# Side-chain choices in a minibinder against an ArnR1-like protein

The starting design was a 66-residue minibinder directed at an archaeal ArnR1-like winged helix-turn-helix domain-containing protein.

Target sequence: MSGRRIMQRSRWELILDILGVISDEGRRAKKTRIMKKAYLDWWSFEKYFAKLQERGFVEKIEDPAVGTIYGLTERGKDLQGRLKDVGAILQ

Starting binder sequence: DEIELDDPEDEKIFKKLLKDNPFSKEDILFIKKIFKEALKNGVKDPEKGLKIAIKRMKKILKEFEQ

In silico complex, binder last:
């Protein structure tokens, strides 16, 4: 029956969701859009998002035309792939 | 917010393999969801796969917290 409940996301699922939104937006993602598409409240989102920036997985880009946007660094793309690979062997 | 595996023997295996690893509740939840899905799908050697997943997760944690 546990498979039928809505399961709370672990921090790694939340991180994967954030990374996925940024990746899908192609280095054009606004901060608020990322939070909304990751389905996070502001405090939870800011906690994870700040850590991702601090550790060099997400970069802030000041674009003259569209303002502040975000993209994955090469480290961020690597993290995303490695997190996806944690479960791949168990397929 | 915790999940349970259907077979008590699988719970025993999971606890055994996670016993000496410095994972938080959040990390354990992530790994356990993966293990549960693998068991449901009838993968060939779920214990071996779990060992590999744990190893991969430890490397990620080292980089993430560095």

The binder rested mainly on its second and third helices. Its Phe30, Met57, Ile60, Leu61 and Phe64 gathered around target Trp12, while its Ile34, Val43, Ile52 and Ala53 lay along the target's C-terminal stretch, from Val86 onward. All structures and binding effects here are computed predictions, not experimental findings.

Each mutant was made from the best binder so far, called the parent, and compared with it. Mutations were carried forward only where stated.

## Mutant 1

Arg56Asn + Ile60Phe + Gln66Ala, placed in the parent, seemed highly unfavorable to predicted binding. On helix 3, Asn56 lost arginine's hydrogen bond to the backbone of target Asp85. Phe60 kept target Trp12 and Leu83 but exchanged Arg82 for Ile15 and Leu79, while binder Phe30 lost Leu83. Terminal Ala66 preserved a backbone hydrogen bond to target Arg55. The new ring may have crowded the interface, although its effect was not isolated.

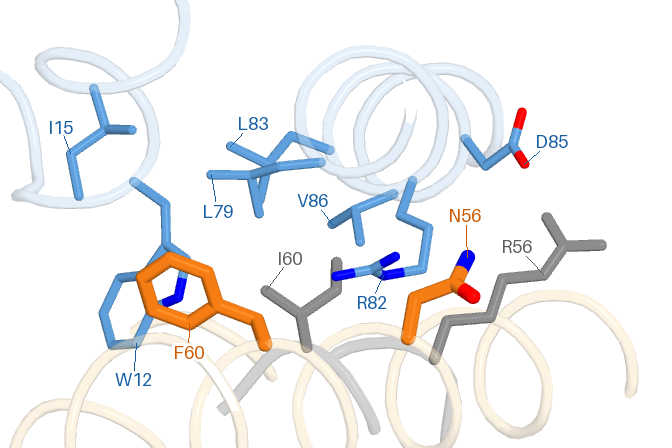
Ile60Phe and Arg56Asn, with old side chains gray, new ones orange, and target residues including Trp12, Leu83 and Asp85 blue. The close-ups each come from a single predicted structure, whose polar contacts are dashed; only those that persist from model to model count as bonds in the text.

## Mutant 2

In predicted binding, Asp1Tyr + Ile3Met + Asp27Leu made the binder far inferior to the parent. The mutated N-terminal loop let go of target Met7 and Gln8. On helix 2, Asp27 had formed a salt bridge with target Arg11 and a hydrogen bond to Trp12; leucine, whose side chain can do neither, merely lay against Trp12. Either set of losses could have contributed.

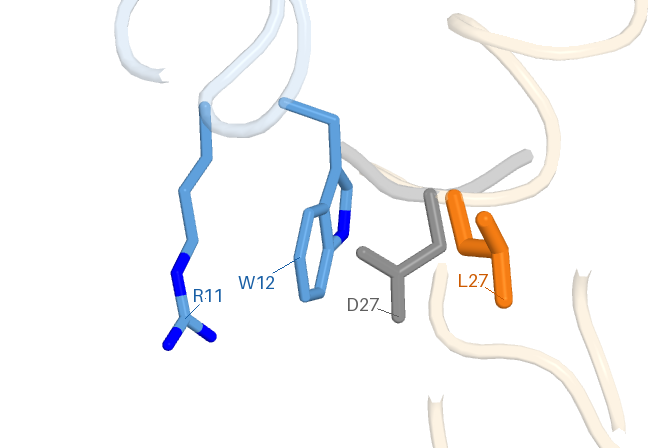
Asp27Leu beside target Arg11 and Trp12.

## Mutant 3

Glu63Leu was predicted to leave the binder holding the target more tightly, and this mutant became the parent. Glu63, late in helix 3, had formed salt bridges with target Arg75 and Arg82 but sat near the like charge of Asp78. Leucine instead met target Phe57 and Leu79, with a backbone hydrogen bond to Arg75. Nonpolar contact and relief of repulsion apparently outweighed the lost bridges.

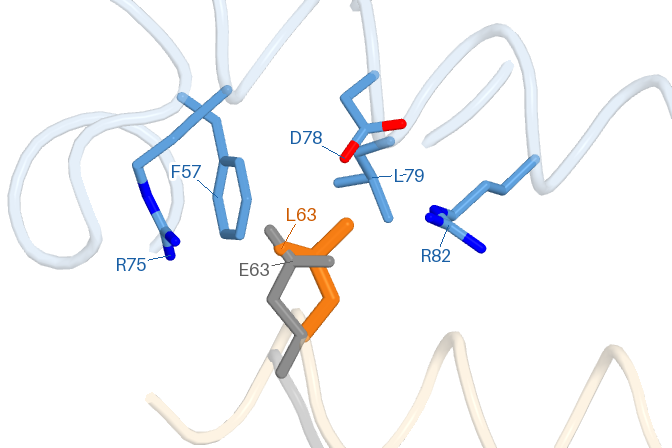
Glu63Leu among target Phe57, Arg75, Asp78, Leu79 and Arg82.

## Mutant 4

As a result of Glu26Asn + Lys59Asp + Ile60Phe, computed affinity decreased sharply. Binder residue 26 gave up its hydrogen bond to the backbone of target Arg11 and touched Gln8, while residue 59 lost a marginal contact with target Arg82. Phe60 again reached target Ile15 and Leu79, and binder Phe30 again lost target Leu83. The recurrence suggested, without proving, that phenylalanine was too bulky at position 60.

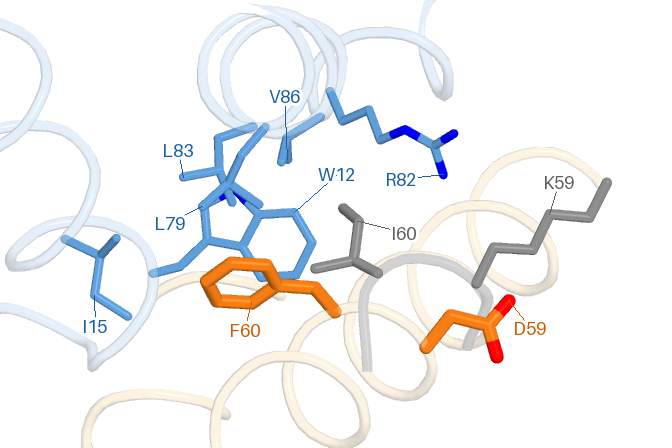
Ile60Phe and Lys59Asp with target Trp12, Ile15, Leu79, Arg82 and Leu83.

## Mutant 5

Per the model, binding after Ala53Leu + Phe64Ile + Gln66Met moved downward. Binder Phe64 had spanned target Trp12, Ile15, Lys51, Phe57 and Leu79; isoleucine retained only Phe57 and Leu79 and lost the backbone hydrogen bond to Arg55. Leu53 added target Ile89, and Met66 reached target Arg11 and Ile15. These gains perhaps failed to replace the broad surface of the aromatic ring.

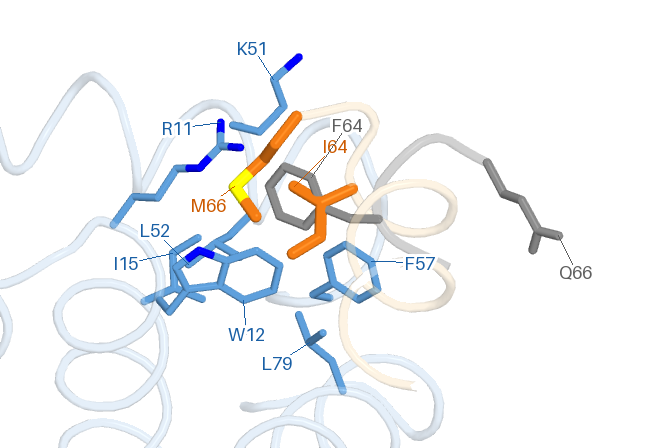
Phe64Ile and Gln66Met with target Arg11, Trp12, Ile15, Phe57 and Leu79.

## Mutant 6

Ile52Val + Arg56Lys seemed inconsequential for predicted binding. The shorter Val52 still reached target Ile89. Lys56 replaced a hydrogen bond to the backbone of target Asp85 with a salt bridge to its side chain, and leaned on Ile89 instead of Val86. Both mutations conserved side-chain character, which probably explained the tolerance.

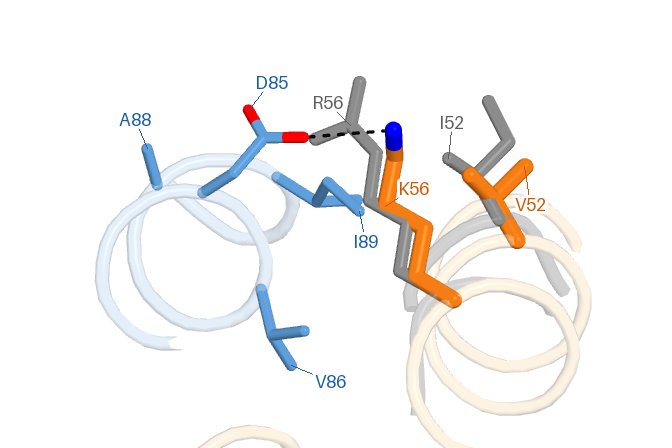
Arg56Lys and Ile52Val near target Asp85, Val86, Ala88 and Ile89.

## Mutant 7

In terms of modelled binding, Ala53Ser put the binder on par with the parent. Serine kept alanine's contact with target Val86 and added a hydrogen bond to its backbone. A hydroxyl must shed water to make such a bond, and that cost may have cancelled the gain.

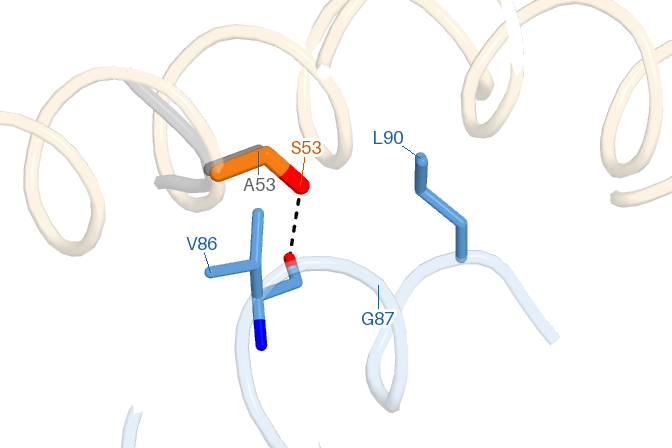
Ala53Ser beside target Val86, Gly87 and Leu90.

## Mutant 8

Leu29Asn + Gly49Val + Gln66Asp was predicted to leave the binder less tightly bound. Leu29, on helix 2, had rested against target Ser10, whereas asparagine found no steady partner. Val49 made fuller contact with target Ile89 than glycine had, and Asp66 stayed peripheral. Elsewhere, binder Phe30 lost target Leu83 and binder Val43 lost target Leu90. The scattered changes singled out no one mutation.

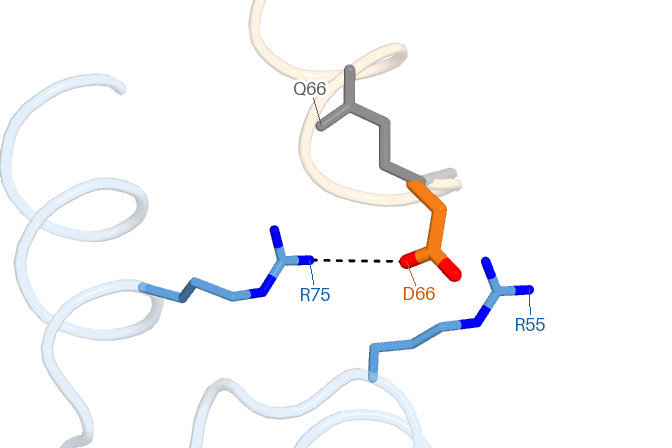
Gln66Asp near target Arg55 and Arg75.

## Mutant 9

With Ile34Ser + Met57Arg, predicted affinity decreased greatly. Binder Ile34 had touched target Val86, and binder Met57 had lain against target Trp12. The mutant could not be placed reliably on the target, so its contacts were unknown. Putting polar and charged groups at these nonpolar sites plausibly disrupted the interface or the binder's own fold.

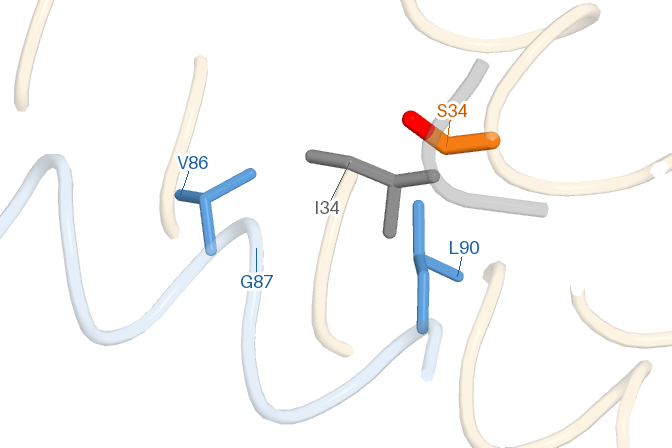
Ile34Ser with target Val86, Gly87 and Leu90.

## Mutant 10

Modelled binding after Ile60Arg moved far downward. Isoleucine had nestled among target Trp12, Arg82 and Leu83, and with arginine no trustworthy arrangement of the complex emerged. This single mutation showed that position 60 was sensitive in its own right. A long, positive side chain presumably suited neither the hydrophobic surroundings nor the nearby charge of target Arg82.

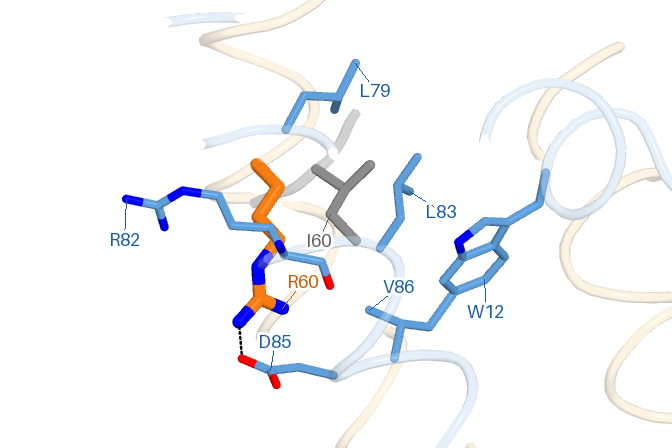
Ile60Arg with target residues including Trp12, Arg82 and Leu83.

## Mutant 11

Placed in the parent, Glu26Gly + Arg56Gly appeared to matter little for predicted binding. Removing these side chains erased hydrogen bonds to the backbones of target Arg11 and Asp85, leaving only glancing contacts. Such bonds may be worth little where water can replace them.

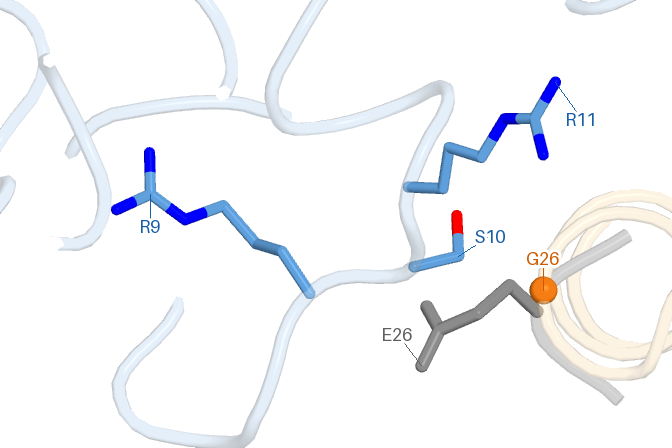
Glu26Gly beside target Arg9, Ser10 and Arg11.

## Mutant 12

For computed binding, Ile34Met + Leu61Ile + Phe64Leu made the binder much inferior to the parent. Residue 34 shifted from target Val86 to Leu90, while Ile61 stayed against target Trp12. Leu64 held target Trp12, Lys51 and Phe57 but no longer reached Ile15 or Leu79. As with isoleucine earlier, an aliphatic residue covered only part of the ring's site, although the accompanying mutations may have shared the blame.

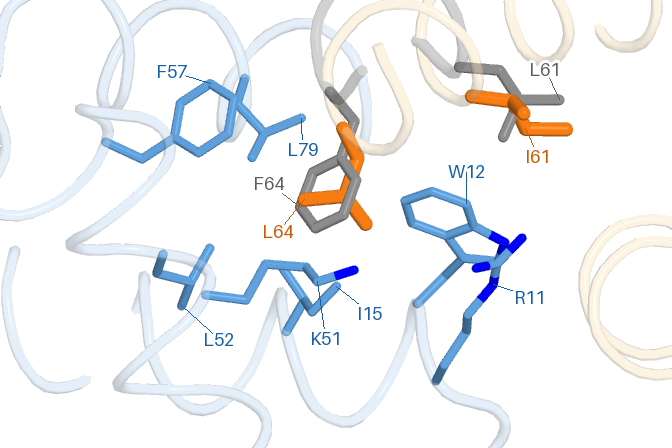
Phe64Leu and Leu61Ile with target Trp12, Ile15, Lys51, Phe57 and Leu79.

## Mutant 13

Arg56Leu was expected to leave the binder gripping the target less tightly. Leucine touched target Asp85, Val86 and Ile89 but lacked arginine's hydrogen bond to the Asp85 backbone. Glycine had also lacked that bond without evident penalty, so the contacts did not readily explain the result. Possibly a bulky nonpolar group beside the charged Asp85 cost more than no side chain at all.

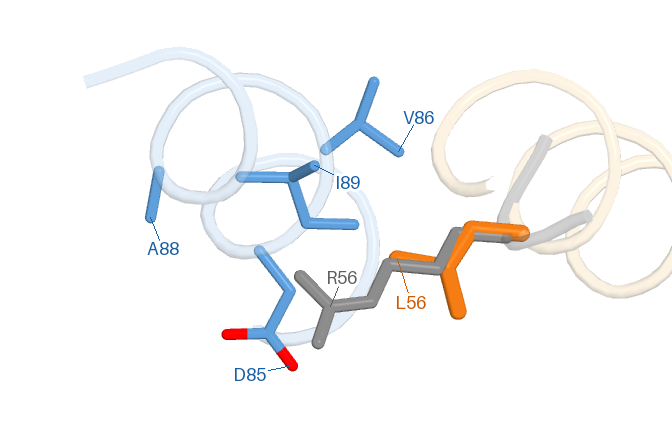
Arg56Leu near target Asp85, Val86, Ala88 and Ile89.

## Mutant 14

As a result of Ala53Ile + Glu65Asn, predicted affinity increased, and both mutations were carried forward. Residue 53 moved its contact from target Val86 to Leu90, which binder Ile52 now also met, and binder Lys44 gained a backbone-to-backbone hydrogen bond with target Gln91. Asn65 hydrogen-bonded to target Arg55, giving up glutamate's salt bridge there. A snugger fit against the target's tail was a plausible cause, but neither mutation was tested alone.

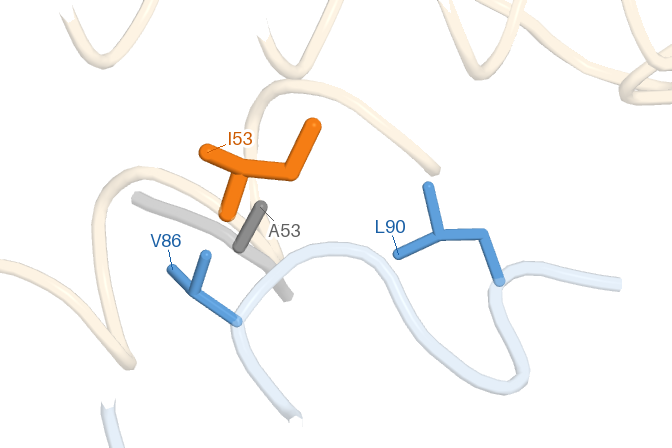
Ala53Ile beside target Val86 and Leu90.

## Mutant 15

Per the model, binding after Val43Ile + Met57Phe + Ile60Val moved upward, and this mutant became the parent. In the binder's loop, Ile43 kept target Leu90. On helix 3, the new Phe57 stayed against target Trp12, and Val60 retained target Trp12, Arg82 and Leu83 but not Val86. Binder Arg56 gained a salt bridge with target Asp85, while binder Asp27 lost its bridge to target Arg11. A ring at 57 and a smaller neighbor at 60 may have fitted Trp12 better together, though the individual contributions were unresolved.

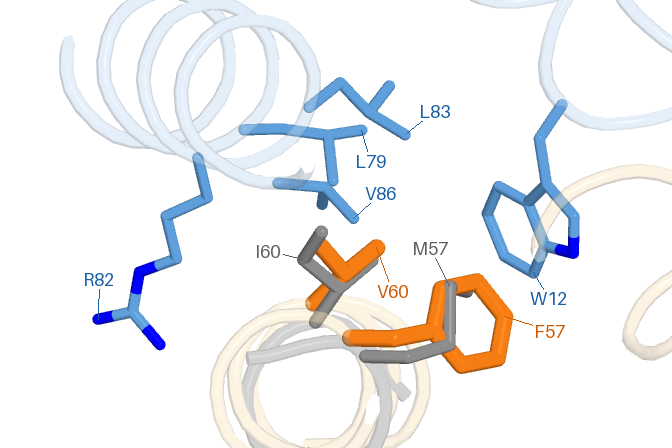
Ile60Val and Met57Phe with target Trp12, Leu79, Arg82, Leu83 and Val86.

## Mutant 16

Asp27Ser seemed to make no real difference to predicted binding. Serine preserved aspartate's hydrogen bond to target Trp12, which leucine had lost in mutant 2. In this parent, already without the salt bridge to target Arg11, a small neutral hydrogen-bonding group apparently sufficed.

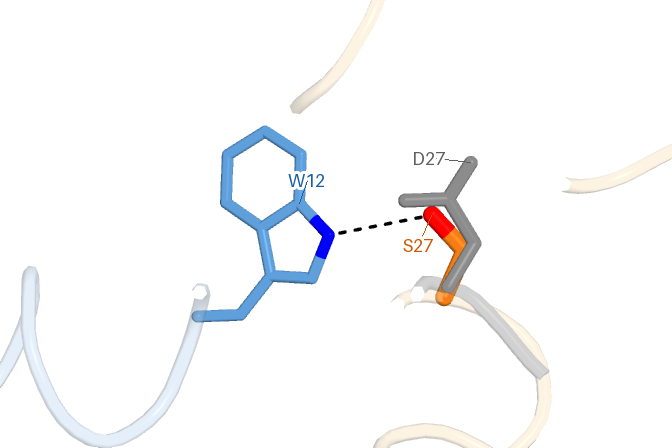
Asp27Ser beside target Trp12.

## The final design

Mutant 15 was the best overall, with predicted binding far better than that of the start and a confidently modelled interface. It carried Val43Ile + Ala53Ile + Met57Phe + Ile60Val + Glu63Leu + Glu65Asn.

Final binder sequence: DEIELDDPEDEKIFKKLLKDNPFSKEDILFIKKIFKEALKNGIKDPEKGLKIIIKRFKKVLKLFNQ

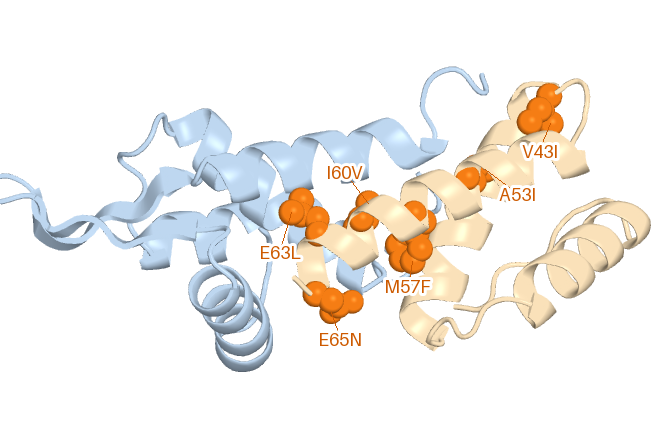
The final complex, with the target pale blue, the binder pale orange and side chains that differ from the start as orange spheres.

## What this target wants from a binder

The predictions favored a hydrophobic cluster around target Trp12, built from binder Phe30, Phe57, Val60, Leu61 and Phe64. Position 60 suited a compact branched residue, valine or isoleucine, and position 64 appeared to need its aromatic ring. Leucine at 63, facing target Phe57 and Leu79, gave the only gain traceable to a single mutation. A second nonpolar patch, formed by binder isoleucines 34, 43, 52 and 53, covered target Val86 and Leu90.

Polar positions allowed more freedom. Binder position 27 accepted aspartate or serine, both hydrogen-bonding to target Trp12, and the side chains at 26 and 56 could be removed together.

The predictions argued against arginine at binder position 60 and leucine at 56. Less certainly, because the evidence came from combined mutations, they also disfavored phenylalanine at 60, aliphatic residues at 64, leucine at 27, and polar or charged residues at 34 and 57.